Scientist: The target is a DUF1801 domain-containing protein from Bacteroidota, possibly one domain of a longer chain. The binder is a nanobody of 117 residues. Both are numbered sequentially along the chain shown.
Target sequence: MKQVDAYFQQLTEPNKSCLLALQSIILQQDPDVTAEWKYAMPMYCYKGKMFCFIRVDSKSQLPYIGMVEGKRLNYPGLEQGDRARMKIMTFDPGADLPADVLHEMLNEALDFYRKGIIKIEKEKLNQHTRRAGKR
Starting nanobody: QVQLAESGGGLVQPGGSLRLSCSASGGTSGIWLNGWYRQAPGKQRELVASILLVPGDETNYADSVKGRFTISRDNVEKRVYLEMNNLKPEDTAVYYCNAVRDSDEYWGQGTQVTVSS

Backbone model:
């Protein structure tokens, strides 16, 4: 939380406003989406499972979203490049975000988690029932 | 399953250097992020460095190691390195390598680094 806030506070415009808008769009998709500080960057998780992240590309200086399960998604501007699975969509921080495309993409990605295609490891701390099955 | 193995830990004097290595095997296609974490006795595990597998690789460092440590990756050999220079007693910890494949995290067993005179 504080680390995520600090990350945004150090950004300069126009990237700061763009990434904050991206975060707002991501968090609005589902009440079970949380912003986490993982690997020194904002990571967005559905019920604790990573599904996307946002950053400023160090070379291009452009903001982008990374879709963890990108191999399952096909959207305009969502590119795999040389990556085996993850895909990236890059934005012009001076232009309006493609909100309709983002909404559709994020909702489709979350459905992989909601429907159990991507398994969410449930509650390791609730293991008293699970451990009985394997001893 | 991705299997990770660390090496290169040991005992070193303050100001010294070590190079940690982490090998990955067992279905490594789809790894998009690697990290080094450390845990000192009585403390929580903390990120030391990470490397995001994008064109040009993007690295991040904890403030406490910035300028002293360097993370790097060899995609051919499937190895991740942590070059540690100017080591301090507060760097003493078990160091764990980490990989993220798709949406799952994988961890090595850890290697001890001890910085003491």
């Amino acid at each position: 939380m504080k680390q995520v806030d600090a990350y945004f506070q150090q950004l300069t415009e126009p990237n700061k406003s763009c990434l904050l808008a991206l975060q707002s769009i991501i968090l609005q998709q589902d009440p079970d989406v949380t912003a986490e500080w993982k690997y020194a960057m904002p990571m967005y998780c559905y019920k604790g499972k990573m599904f996307c992240f946002i950053r400023v590309d160090s070379k291009s200086q452009l903001p982008y979203i990374g879709m963890v399960e990108g191999k399952r998604l096909n959207y305009p501007g969502l590119e795999q490049g040389d990556r085996a699975r993850m895909k990236i969509m890059t934005f012009d921080p001076g232009a309006d975000l493609p909100a309709d495309v983002l909404h559709e993409m994020l909702n489709e990605a979350l459905d992989f988690y909601r429907k159990g295609i991507i398994k969410i490891e449930k509650e390791k701390l609730n293991q008293h029932t699970r451990r009985a099955g394997k001893r | 399953q991705v299997q990770l193995a660390e090496s290169g830990g040991g005992l070193v004097q303050p100001g010294g250097s070590l190079r940690l290595s982490c090998s990955a095997s067992g279905g490594t296609s789809g790894i998009w992020l690697n990290g080094w974490y450390r845990q000192a006795p009585g403390k929580q595990r903390e990120l030391v460095a990470s490397i995001l597998l994008v064109p040009g690789d993007e690295t991040n460092y904890a403030d406490s190691v910035k300028g002293r440590f360097t993370i790097s990756r060899d995609n051919v050999e499937k190895r991740v390195y942590l070059e540690m220079n100017n080591l301090k007693p507060e760097d003493t910890a078990v160091y764990y390598c980490n990989a993220v494949r798709d949406s799952d995290e994988y961890w090595g067993q850890g290697t001890q680094v001890t910085v003491s005179s």
What does the site look like?

Colleague: It is mostly strands and the loops beside them. M41, M43, M50, F53 and V68 offer greasy surface, Y39 an aromatic ring, and K38, K49, R55 and R85 positive charge. E69 and D57 are the nearby acids. At the start, W32 in CDR1 sits among M43, F53, V68 and M86, while D102, D104 and E105 in CDR3 form salt bridges with R85, K49 and K38. Nothing here was tested at the bench: the structures and every effect on binding are a model's predictions.

Scientist: Trial 1 is V100Y, in CDR3. What does a large aromatic do there?

Colleague: Predicted affinity decreases sharply, so the starting design remains the baseline. V100 lies against Y39 and M50. With Y100 the model finds no binding arrangement it trusts, so there are no new contacts to read. Perhaps the much bulkier ring doesn't fit the space valine fills.

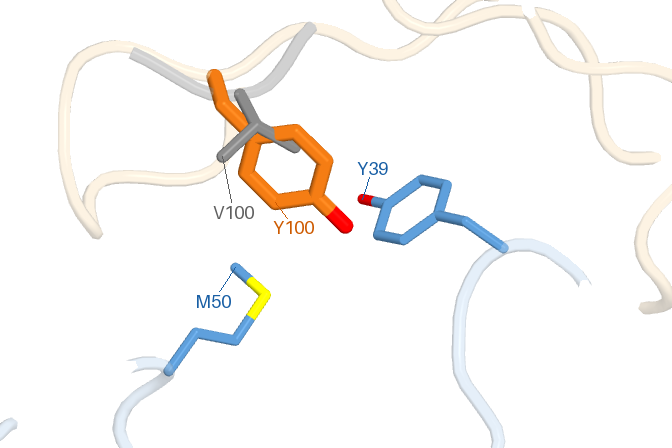
V100Y laid onto the earlier design's pose, with the old side chain gray, the new one orange, and target residues Y39 and M50 blue. Throughout, dashed lines are the polar contacts of just the one model drawn; a bond that most other predictions lack is treated as absent in the text.

Scientist: Trial 2 is S50I, in CDR2: a small polar residue gives way to a greasy one.

Colleague: It comes out ahead in the prediction, and I50 joins the baseline. S50 touches Y39 and hydrogen-bonds to its backbone. I50 gives up that bond but still lies against Y39, probably offering the ring a better greasy surface. Elsewhere, the backbone of G56 gains a hydrogen bond to K59, and N60 loses its contact with A40.

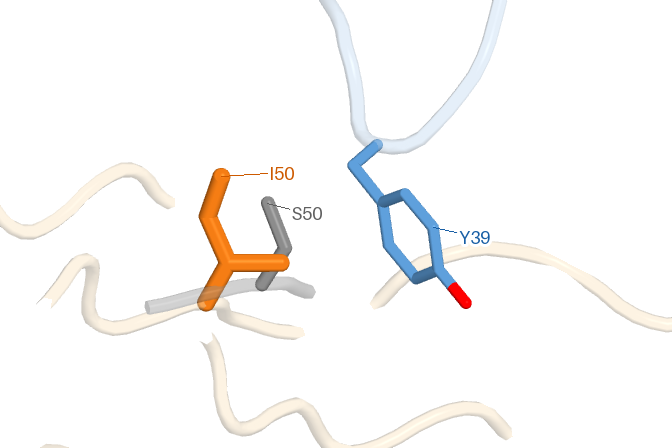
S50I beside target residue Y39.

Scientist: Trial 3 is G56T, also in CDR2. Does a side chain help where there was none?

Colleague: No, predicted affinity decreases, and G56 stays. Its backbone hydrogen bond to K59 disappears, and T56 finds no lasting partner. The whole pose shifts too: W32 leaves F53, V68 and M86, while L53 picks up M86 and N34 picks up Y39. The likely reason is that the added bulk disturbs a tight spot.

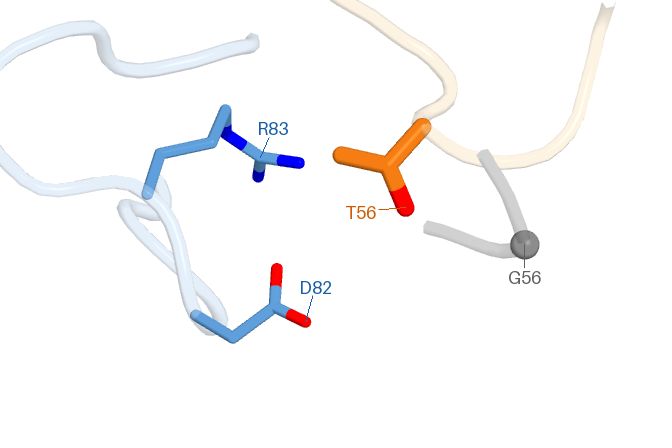
G56T near target residues D82 and R83, with the old binder laid onto the new pose.

Scientist: Trial 4 is W32F, in CDR1, which trades one aromatic for a smaller one.

Colleague: This one lands behind the baseline in the prediction, so W32 is kept. The tryptophan fills a greasy pocket of M43, F53, V68 and M86. F32 ends up with only a glancing touch on R85, and the binder settles differently, with L33 losing Y39 and L52 losing F53. Phenylalanine is probably too small to hold that pocket.

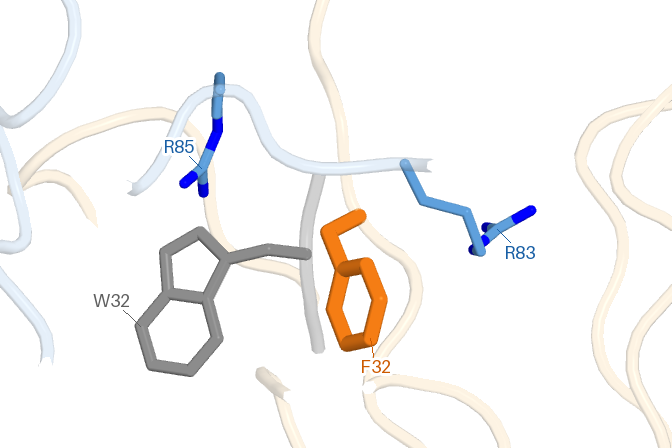
W32F near target residues R83 and R85, with the old binder laid onto the new pose.

Scientist: Trial 5 is S103Y, in CDR3. Is there room for a tyrosine?

Colleague: Apparently not: predicted affinity falls a long way, and the baseline is unchanged. S103 nestles against K49 and hydrogen-bonds to E69. The model can't place Y103 with any confidence, so the loss can't be traced contact by contact. Size is the likeliest problem.

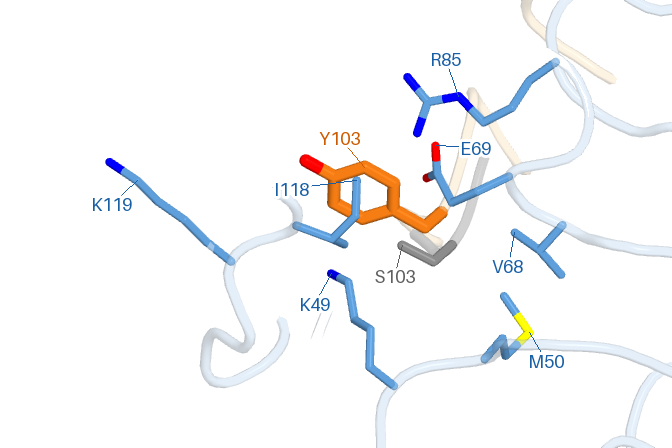
S103Y with target residues K49, M50, V68, E69, R85, I118 and K119.

Scientist: Trial 6 is E105D, at the end of CDR3. The charge stays and the side chain gets shorter.

Colleague: It falls far behind in the prediction, and E105 stays. The glutamate has a salt bridge with K38, a hydrogen bond to Y39, and contact with Y39 and M50. D105 keeps only the hydrogen bond. Neighbouring N98 also lets go of Y39. Presumably aspartate is too short to reach K38.

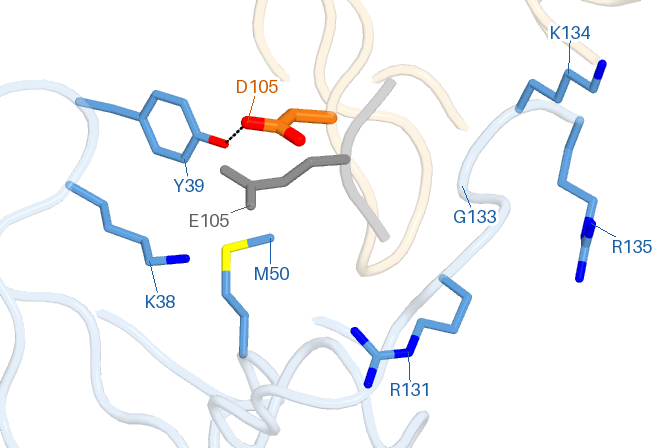
E105D with target residues K38, Y39, M50, R131, G133, K134 and R135.

Scientist: Trial 7 is D57T, in CDR2, which removes a negative charge.

Colleague: Predicted affinity drops steeply, and D57 is retained. Its own contacts don't explain this, since both D57 and T57 only graze K59. What changes is the pose: W32 loses F53, V68 and M86, and small gains, such as E58 hydrogen-bonding to S58, don't make up for it. Losing a negative charge near a lysine may contribute.

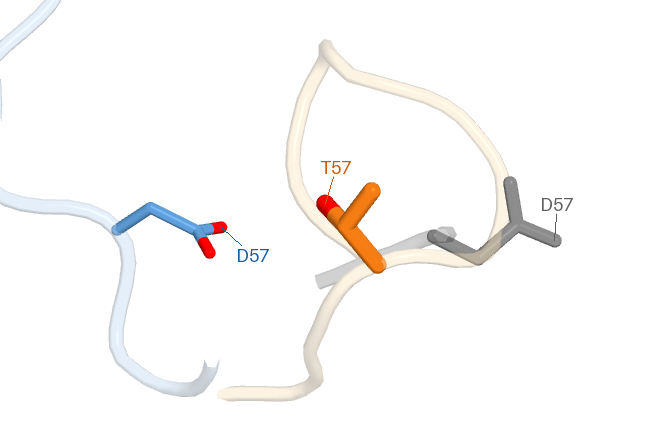
D57T near target residue D57, which shares its number with the binder position.

Scientist: Trial 8 is R101G, in CDR3. What happens when the arginine side chain goes?

Colleague: The variant comes out behind in the prediction, so R101 stays. Neither residue has a steady partner on the target, so the effect looks indirect: N98 loses its hydrogen bond to Y39, and E105 loses M50. Glycine may make the loop too flexible to hold those neighbours in place, though the contacts can't prove it.

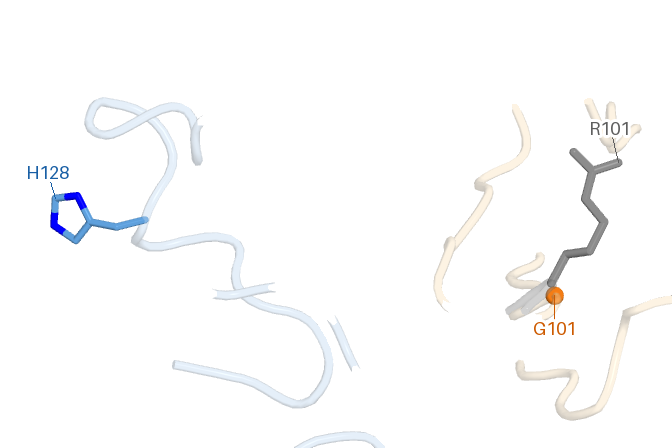
R101G near target residue H128.

Scientist: Trial 9 is D104H, still in CDR3.

Colleague: A large predicted loss, and D104 remains in the baseline. The aspartate forms a salt bridge with K49. For H104 the model offers no arrangement it trusts. Histidine lacks the negative charge that pairs with the lysine, which is a likely part of the trouble.

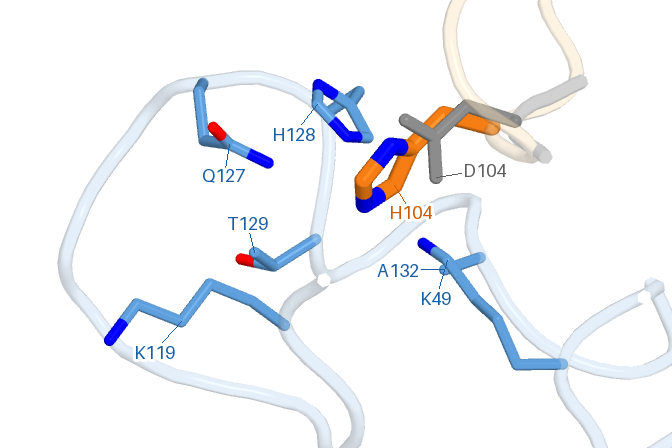
D104H laid onto the earlier design's pose, with target residues K49, K119, Q127, H128, T129 and A132.

Scientist: Trial 10 is S29D, in CDR1. This one adds a negative charge.

Colleague: Predicted affinity increases, and D29 joins I50 in the baseline. S29 already hydrogen-bonds to R85; D29 makes a salt bridge with it instead. Opposite charges probably strengthen that link. It outweighs some losses in the model: L52 no longer touches F53, and G56 drops its hydrogen bond to K59.

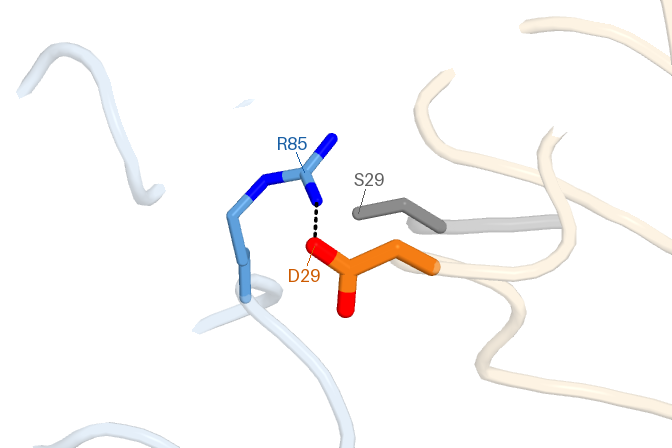
S29D beside target residue R85.

Scientist: Trial 11 is L52I, in CDR2. Same size, different branching.

Colleague: It moves ahead in the prediction, and I52 is carried forward. The contacts say little about why: leucine and isoleucine both lie against M41 and R55. The only other change is that R101 now rests against R85. The gain is best left unexplained.

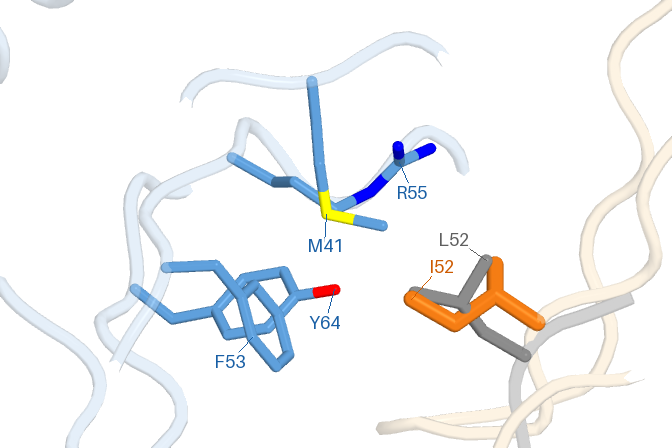
L52I with target residues M41, F53, R55 and Y64.

Scientist: Trial 12 is P55Y, in CDR2.

Colleague: Predicted affinity hardly moves, so P55 stays. Both residues sit against D57, Y64 and I88, and Y55 adds a hydrogen bond to T90. Meanwhile V54's backbone swaps its hydrogen bond from Y64 to R83. The extra bond seems to buy nothing overall, perhaps because the gain and the rearrangement cancel out.

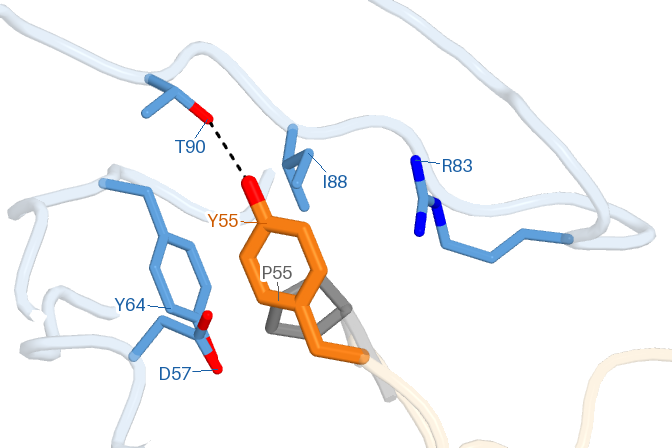
P55Y with target residues D57, Y64, R83, I88 and T90.

Scientist: Trial 13 is I52P, which returns to position 52.

Colleague: It comes out far behind in the prediction, and I52 holds its place. Isoleucine's contacts with M41 and R55 can't be compared with proline's, because the model has no trusted pose for P52. Proline's rigid ring probably doesn't suit the loop's shape here.

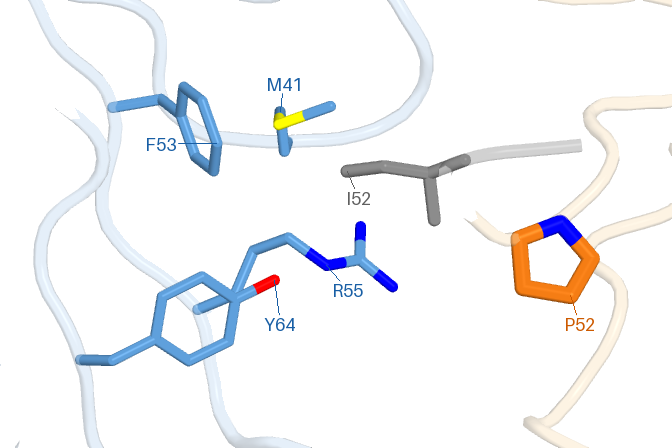
I52P laid onto the earlier design's pose, with target residues M41, F53, R55 and Y64.

Scientist: Trial 14 is S103G. Position 103 again, this time with no side chain.

Colleague: Predicted affinity decreases, and S103 stays. In the current baseline, serine touches K49 and E69 and hydrogen-bonds to E69 through both side chain and backbone. G103 loses both bonds and merely brushes K49, M50 and V68. R101 also moves away from R85. Without a side chain, glycine can't replace serine's polar group.

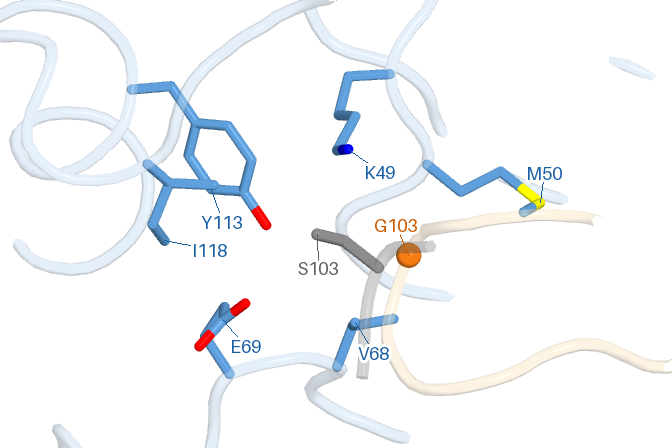
S103G with target residues K49, M50, V68, E69, Y113 and I118.

Scientist: Trial 15 is I50Y, at the position that changed from serine earlier.

Colleague: It is level with the baseline in the prediction, so I50 is kept. Y50 still lies against Y39 and adds hydrogen bonds to the Y39 backbone and to R55, but N98 loses its packing on Y39. An aromatic residue, like a greasy one, seems to suit Y39, and the added bonds bring no net benefit.

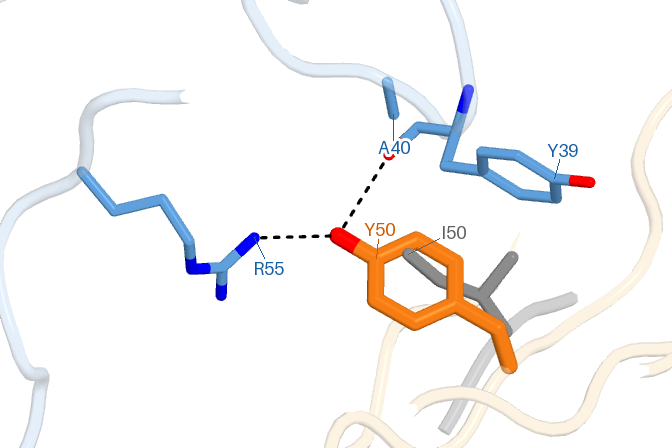
I50Y with target residues Y39, A40 and R55.

Scientist: Trial 16 is S103V: a small greasy residue at 103.

Colleague: Predicted affinity drops heavily, and serine stays again. V103 keeps contact with K49 and E69 and adds V68, yet both hydrogen bonds to E69 are gone. W32 also loses V68, and Y37 loses Y39. The likely reason is that a greasy side chain can't satisfy the charged E69.

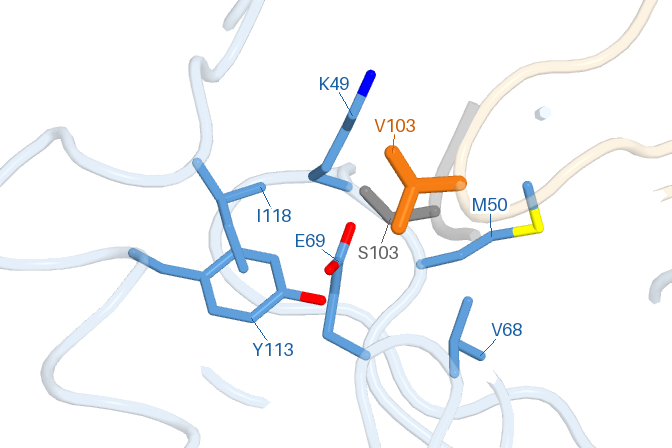
S103V with target residues K49, M50, V68, E69, Y113 and I118.

Scientist: Trial 17 is V54F, in CDR2. Does a bigger greasy residue reach more?

Colleague: It ends up far behind in the prediction, and V54 remains. Valine rests against R83 and M86, with a backbone hydrogen bond to Y64. F54 keeps M86 and gains I88 but loses R83 and that bond, while P55 lets go of D57 and R101 of R85. The ring is probably too large to sit there without disturbing its neighbours.

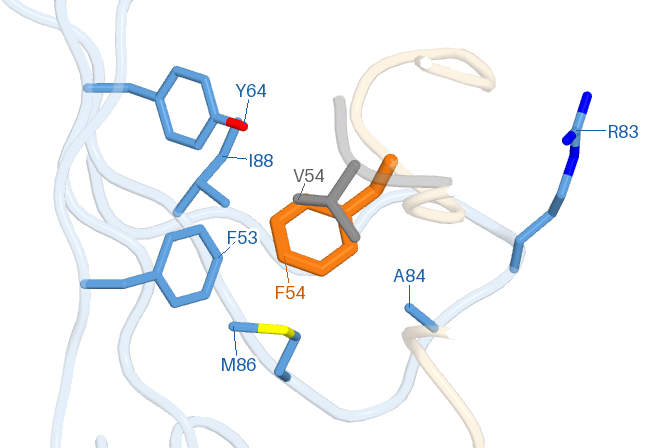
V54F with target residues F53, Y64, R83, A84, M86 and I88.

Scientist: So which design is the overall best?

Colleague: The one carrying S50I, S29D and L52I together. It is predicted to bind far better than the start.
Final nanobody: QVQLAESGGGLVQPGGSLRLSCSASGGTDGIWLNGWYRQAPGKQRELVAIIILVPGDETNYADSVKGRFTISRDNVEKRVYLEMNNLKPEDTAVYYCNAVRDSDEYWGQGTQVTVSS

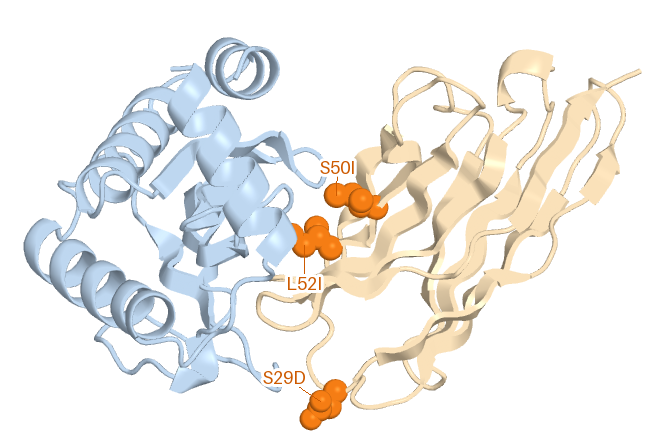
The whole final complex, with the target pale blue, the binder pale orange, and the side chains that differ from the start as orange spheres.

Scientist: What does this target want from a binder?

Colleague: The predictions favor a large aromatic at 32, where tryptophan fills the greasy pocket and phenylalanine falls short. Position 50 wants a greasy or aromatic side chain against Y39; isoleucine beats serine, and tyrosine matches isoleucine. At 52, isoleucine is favored over leucine for no visible reason, and proline is to be avoided.

Charge matters around the rim. An acid at 29 suits R85, and one at 104 suits K49. At 105 the acid should be glutamate, since aspartate loses K38. D102 also pairs with R85, and E58 with R55, but neither was varied.

Position 103 wants a small polar residue that can hydrogen-bond to E69: glycine, valine and tyrosine all lose out. Valine is favored over larger aromatics at 54 and 100, while 55 tolerates either proline or tyrosine. Keep G56, D57 and R101 as well; their direct contacts are slight or absent, but replacing any of them disturbs contacts elsewhere. Each of these rests on only one to three replacements, so they are leanings of the model, still to be tested by experiment.